Tuning a minibinder against a Streptomyces lectin domain

A tyrosine on a surface loop, right beside a tryptophan, was the landmark of this site, with its ring for nonpolar contact and its hydroxyl for hydrogen bonding. The target was a ricin B lectin domain-containing protein from Streptomyces, possibly represented by just one domain. Every structure and binding effect described here was predicted by computation, not measured.

Target sequence: MLKTAAVLAALGGVLGAAAPASAGSGSRSADEATGHLVHAGTGYHLSTWYGANGYAAFIGDPQTWRGLETQWRFSRDRDGVYTIYRERANDSQGGCLTYQPVAAPFYPAGWGEKTAYSQPCNGKAAQDWIVRRAGGATFTISPVKEPGSNLKSTGHLVESQAYGVTVAPHQAGELTDRWHLD

The starting design was a helical minibinder of 73 residues: REFDYERLDAMSDEELRELHEKMKRKIAANPERFKESREFIKRMQAAADKNPEYAKQLAGVLYIKHGVVLEDL

Co-folded model of the target and the binder:
Amino acid sequence: MLKTAAVLAALGGVLGAAAPASAGSGSRSADEATGHLVHAGTGYHLSTWYGANGYAAFIGDPQTWRGLETQWRFSRDRDGVYTIYRERANDSQGGCLTYQPVAAPFYPAGWGEKTAYSQPCNGKAAQDWIVRRAGGATFTISPVKEPGSNLKSTGHLVESQAYGVTVAPHQAGELTDRWHLD
Amino acid sequence: REFDYERLDAMSDEELRELHEKMKRKIAANPERFKESREFIKRMQAAADKNPEYAKQLAGVLYIKHGVVLEDL
């Protein structure tokens, strides 16, 4: 069995090779993969604005924001659909990436009106994510509740070295909705 | 120095409002230190004025970005 095939199976059944960088991802199995969730366009990591649940995600420079940066465990629930667990050392609370179609209250209007939060894991549809291969080791992440839309950078710095996160339809040629797992 | 998330999570709304006021004073006294985050801090302060839970998020930014621990407040 090829390492590439194992990573693809763990990331939800999108046909495609896991990047050679799959050796840099945390743990892996046919149904799970763990690592830093890297925004391909910036090299920054998906993070949350606080070390517990209830706070919005952001795309942050991992050196600047290392205290809020975390790994994510992609756990396949069914073909192409994942629960995405927040994984930090010494974080006994845990949490799940959760789609909320509301703005973070401290972002400017239009910078994160539909976004993702870390919330207590509850098994509900807002915590189900469609993961699709997008070329090479990259993939897109869509909420099951809005499957025509992708998790992406807003393109706006909400703070130095920190981009806002939104959920919106893919636009042709766009790379801001591409991710890989390290 | 580490950030004491457990202490912060245990704070009541009244304690978080007190923390928020302490952070406001620290920020106002040190404008050059926090200048890169000025607009973000203003928005977070406005959110924390309405809901003290956002004081936790502001405290996290002050720690990570600006090196302020709870003991400094």

The landmark was the target's Tyr50, which met the binder's first and fourth helices. The third helix lay against the target's Phe106. Each mutant was built from, and compared with, the best design so far, called the template. All swaps were in the binder.

The first mutant changed Glu53 to Lys and Gln57 to Asn, both in the fourth helix, and its computed binding was weaker. Gln57 had rested against the target's Trp49, Tyr55 and Phe106, while the backbone of Glu53 hydrogen-bonded to Tyr55. The mutant could not be placed reliably. The shorter Asn may have fallen short of those rings, though neither swap was tested alone.

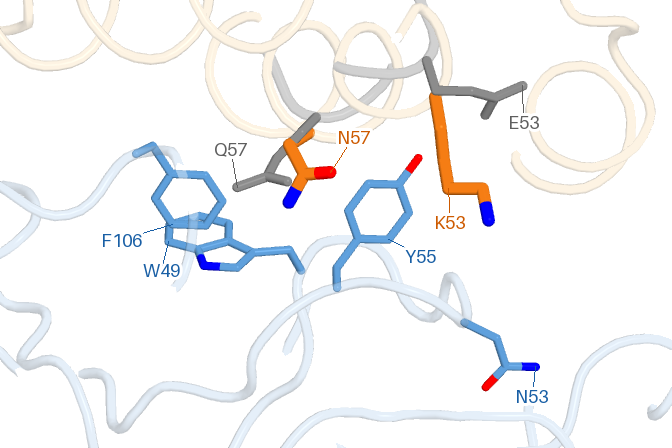
Gln57 to Asn and Glu53 to Lys near the target's Trp49, Tyr55 and Phe106, with old side chains gray, new ones orange and target residues blue. Throughout, dashed lines are the polar contacts of just the one model drawn; the description keeps to bonds found in a majority of the models.

With Ala47 to Val in the third helix and Ile64 to Tyr in the fourth, predicted binding far surpassed the template's. Ala47 had made no lasting contact, whereas Val reached the target's Pro105 and Phe106, nonpolar rings well suited to its methyl groups. Tyr64 kept the isoleucine's contacts with the target's Gly67 and Leu68 but gave up Trp65. The binder's Tyr5 also gained contact with the target's Asn90. Both swaps entered the template, sharing the credit.

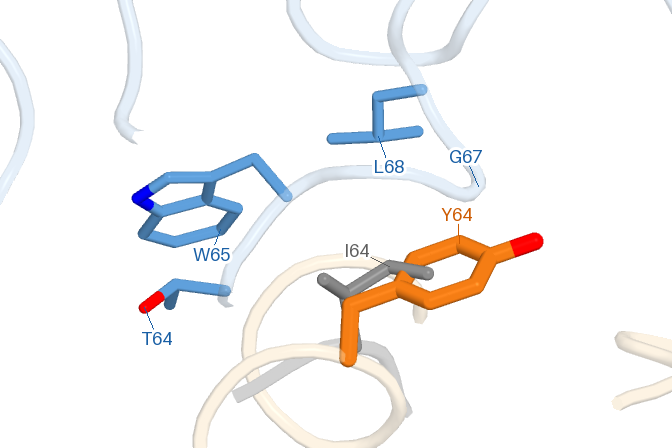
Ile64 to Tyr beside the target's Trp65, Gly67 and Leu68.

Next came Asp9 to Glu in the first helix, with Glu53 to Lys and Gly60 to Phe in the fourth, and modelled binding improved. Glu9 kept the hydrogen bond to the target's Tyr50 and also leaned against it. Lys53 retained the backbone bond to the target's Tyr55, lay along that residue and bonded to the backbone of Gly54. Where glycine had offered no side chain, Phe60 met the target's Tyr50, Trp65 and Leu68, plausibly filling a hydrophobic gap. All three were carried forward.

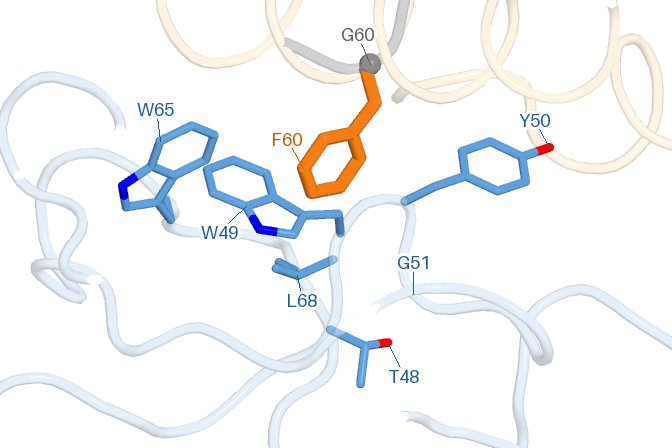
Gly60 to Phe among the target's Trp49, Tyr50, Trp65 and Leu68.

Changing loop residue Ser37 to Asn, along with Phe60 to Glu and Tyr64 to Glu, was predicted to strongly disfavor complex formation. Ser37 had hydrogen-bonded to the target's Glu159, Phe60 had occupied its hydrophobic patch, and Tyr64 had by now settled against the target's Arg66 and Gly67. No dependable arrangement emerged. Burying a carboxylate in place of Phe60 would be costly, but that was only one possible cause.

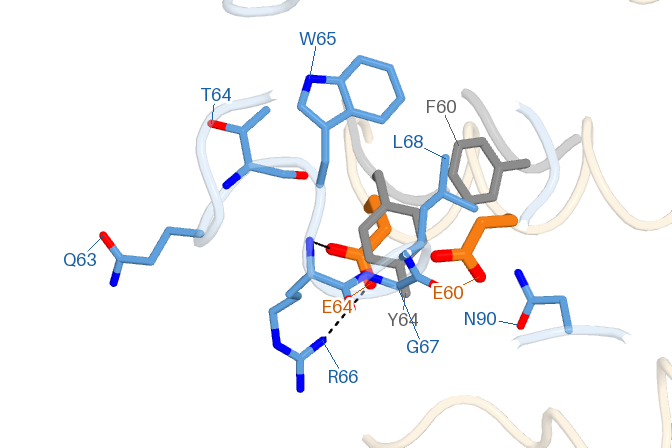
Phe60 to Glu and Tyr64 to Glu near the target's Trp65, Arg66, Gly67 and Leu68.

For Tyr5 to Asn, Glu9 to Val and Tyr64 to Leu, computation gave much weaker binding. In the first helix, Tyr5 had touched the target's Tyr50 and Asn90, and Glu9 had bonded to Tyr50. Asn has no ring and Val's side chain cannot hydrogen-bond, so the hold on Tyr50 may have suffered, while Leu also removed the ring facing the target's Arg66. The mutant's position remained uncertain.

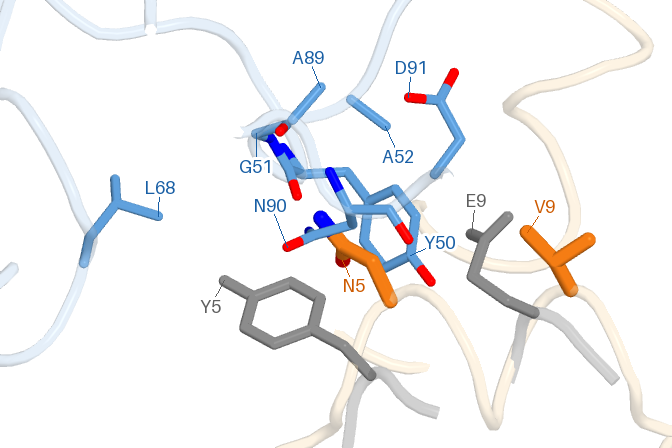
Tyr5 to Asn and Glu9 to Val near the target's Tyr50 and Asn90, with the mutant laid onto the template's pose.

The mutant carrying Glu9 to Asp and Phe60 to Tyr trailed the template badly in predicted binding. Asp9 still bonded to the target's Tyr50 but no longer nestled against it. Tyr60 kept the target's Tyr50 and Leu68 and traded Trp65 for Gly67. Its hydroxyl may have suited that nonpolar setting poorly, although these modest contact changes did not fully explain so large a drop.

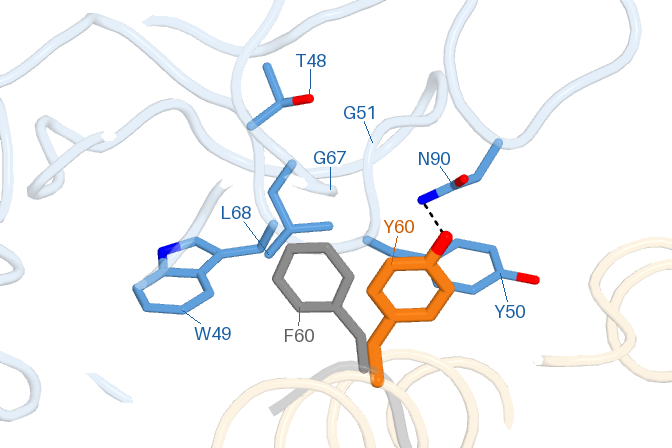
Phe60 to Tyr near the target's Trp49, Tyr50, Gly67 and Leu68.

With Tyr5 to Lys and Lys56 to Asn, modelled binding deteriorated sharply. Both original residues had lain against the target's Tyr50, from the first and fourth helices respectively. The mutant found no trustworthy placement. Losing a ring at one position and a long aliphatic stem at the other probably left Tyr50 poorly covered.

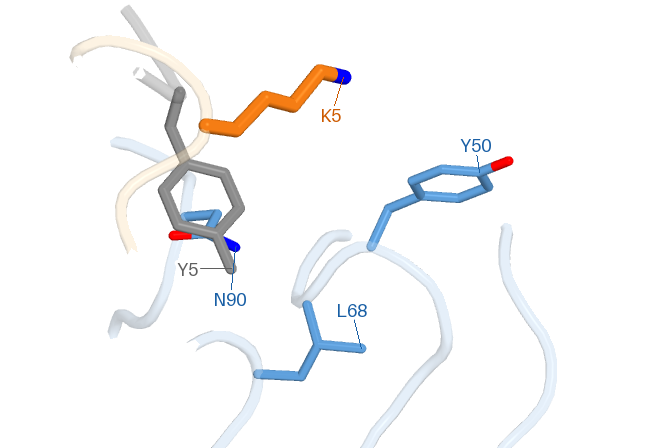
Tyr5 to Lys near the target's Tyr50, Leu68 and Asn90.

Gln57 to Trp with Tyr64 to Glu, both in the fourth helix, was expected to hinder complex formation severely. Again the binding geometry was unresolved. An indole might seem a natural partner for the target's Trp49, Tyr55 and Phe106, but it may have been too bulky for the space Gln had filled. The new charge at 64, where Tyr had met the target's Arg66 and Gly67, could also have contributed.

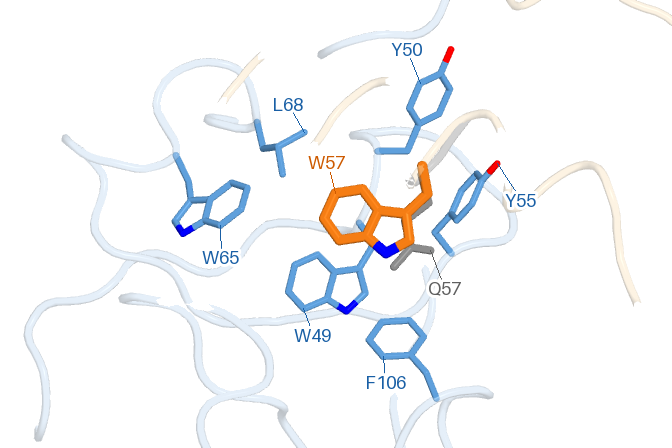
Gln57 to Trp among the target's Trp49, Tyr55 and Phe106.

Two loop swaps, Phe3 to Tyr and Glu36 to Ala, gave far weaker computed binding. Phe3 had only grazed the target's Tyr50. Glu36 had sat near the like-charged Glu159 of the target but had also hydrogen-bonded to Ser160. Neither replacement held a contact, the binder shifted, and its Tyr54 lost touch with the target's Phe106. Any relief from charge repulsion was apparently outweighed.

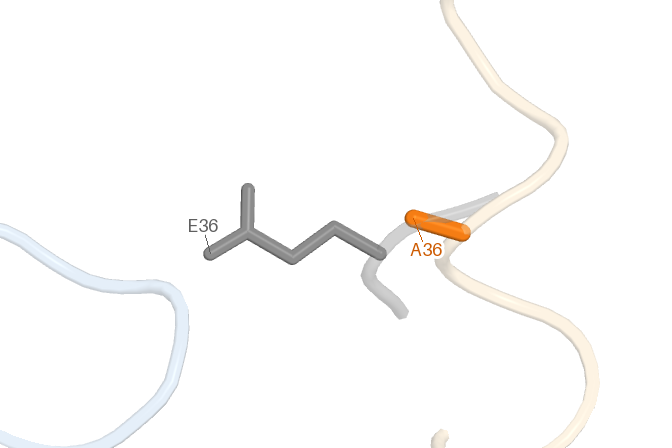
Glu36 to Ala, with the template laid onto the mutant's pose and no target residue near enough to draw.

The mutant with Tyr64 to Ala alone exceeded the template in predicted binding. Tyr had lain against the target's Arg66 and Gly67. Ala touched Trp65 and Arg66, and its backbone hydrogen-bonded to that of Arg66, which the binder's Tyr63 now contacted too. A small side chain seemingly let the fourth helix approach this loop more closely. Ala64 joined the template.

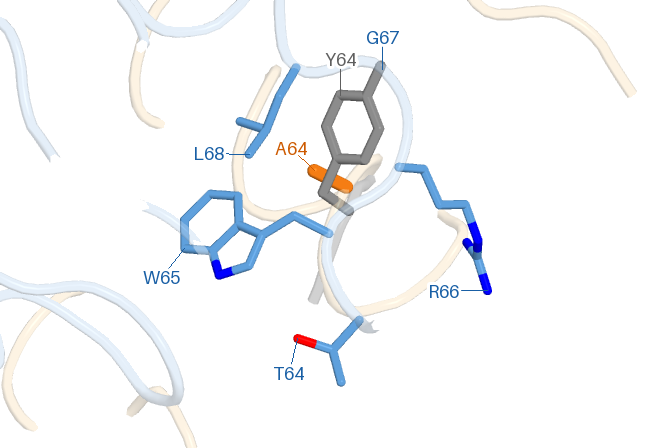
Tyr64 to Ala beside the target's Trp65, Arg66 and Gly67.

On swapping Arg43 to Leu in the third helix, modelled binding fell steeply. Arg had hydrogen-bonded to the backbones of the target's Phe106 and Val158 while resting against Phe106 and Pro108. Leu kept only the nonpolar contact with Phe106. This single swap suggested that the position needed arginine's reach and hydrogen-bond donors as well as its hydrocarbon stem.

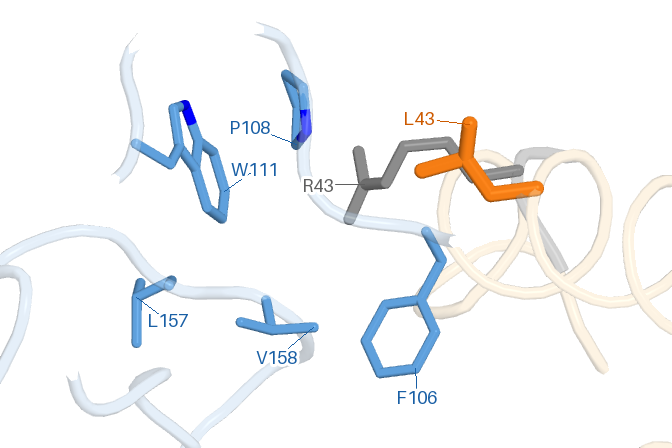
Arg43 to Leu near the target's Phe106, Pro108 and Val158.

Glu9 to Lys together with Tyr54 to Leu was predicted to work heavily against the complex. Glu9 had bonded to the target's Tyr50, and Tyr54, in the fourth helix, had touched the target's Tyr55 and Pro105. The mutant had no convincing fit. Reversing the charge by Tyr50 or losing an aromatic partner for proline could each have mattered.

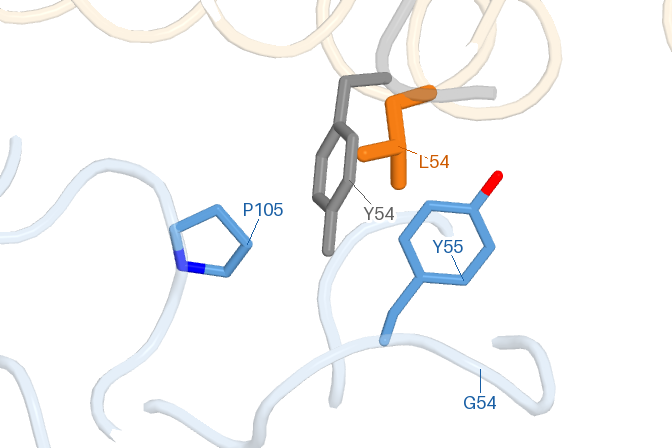
Tyr54 to Leu near the target's Gly54, Tyr55 and Pro105.

For Gln45 to Ile in the third helix and His66 to Phe in the fourth, computed binding was tighter. Position 45 made no persistent target contact before or after, and position 66 merely brushed the target's Arg66 in both forms. Farther away, the binder's Tyr5 gained contact with the target's Gly51 and a hydrogen bond to its backbone. The swapped residues' own contacts did not explain the gain, which may have been indirect. Both were kept in the template.

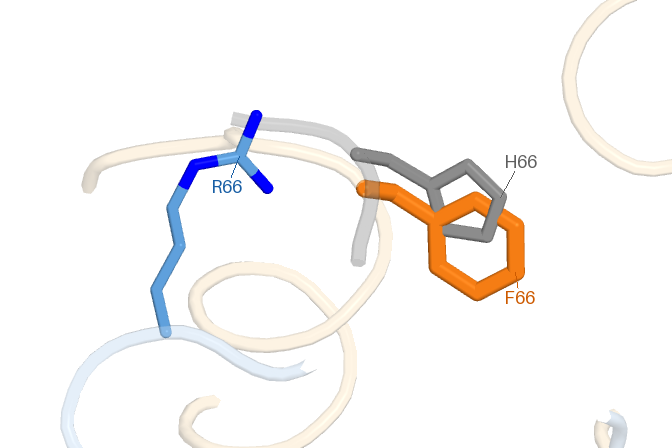
His66 to Phe beside the target's Arg66.

With Glu9 to Met and Lys56 to Asp, predicted binding lagged far behind the template's. Met9 still touched the target's Tyr50 but hydrogen-bonded to it only through backbone. Asp56 kept Tyr50 and added contact and a hydrogen bond with the target's Tyr55. However, the binder's Lys53 lost its Gly54 bond and its packing against Tyr55, and Phe3 left Tyr50. The new contacts apparently did not repay these losses.

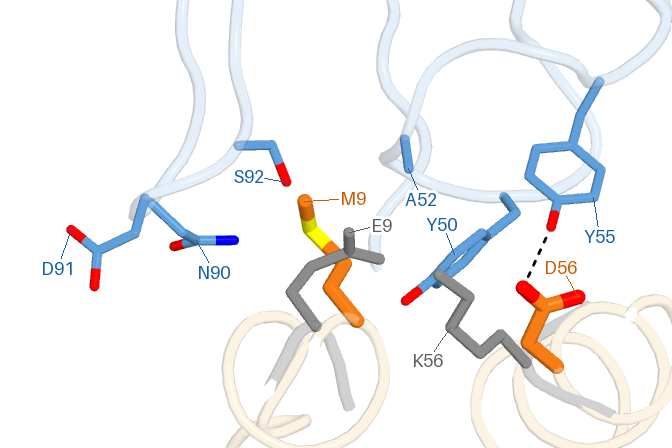
Glu9 to Met and Lys56 to Asp near the target's Tyr50 and Tyr55.

Under Glu9 to Asp, Tyr63 to Leu and Ala64 to Met, modelled binding declined. Asp9 again bonded to the target's Tyr50 without resting against it. In the fourth helix, Leu63 lost the tyrosine's contact with the target's Arg66, while Met64 kept the backbone bond but exchanged Trp65 for Gly67. The binder's Tyr5 also lost its bond to Gly51. Several small losses plausibly added up.

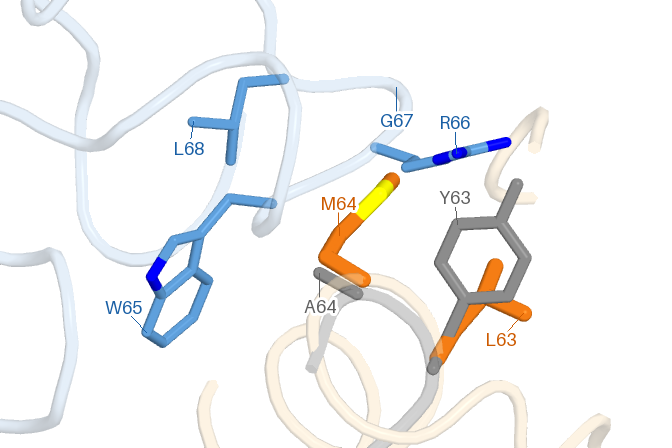
Ala64 to Met and Tyr63 to Leu near the target's Trp65, Arg66 and Gly67.

The best design was therefore the template that had acquired Ile45 and Phe66, and it also differed from the start by Glu9, Val47, Lys53, Phe60 and Ala64. Its interface was modelled with confidence, and its predicted binding was far better than the starting design's.

Final sequence: REFDYERLEAMSDEELRELHEKMKRKIAANPERFKESREFIKRMIAVADKNPKYAKQLAFVLYAKFGVVLEDL

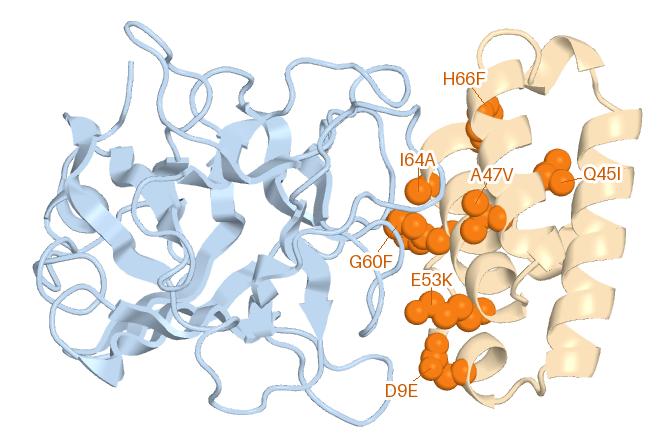
The whole final complex, with the target pale blue, the binder pale orange and side chains that differ from the start as orange spheres.

Overall, the predictions favored a binder that surrounded the target's Tyr50 with rings at 3 and 5, a long, hydrogen-bonding Glu at 9 and the stem of Lys56. They favored a nonpolar Phe60 against the target's Trp49 and Tyr50, a medium-sized Gln57 against Trp49 and Phe106, Val47 and Tyr54 by Pro105, and Lys53 along Tyr55. The binder's Phe40, Met44 and Val61 added hydrophobic contact but were never varied.

Single swaps gave the firmest guidance: Arg at 43 to bond with the target's backbone, and a small Ala at 64, which came with a backbone bond to the target's Arg66. Less certainly, since the swaps came in groups, the predictions argued against polar groups at 60, shortening or enlarging Gln57, replacing Glu9 or the ring at 5, and giving up the hydrogen-bonding loop residues Glu36 and Ser37.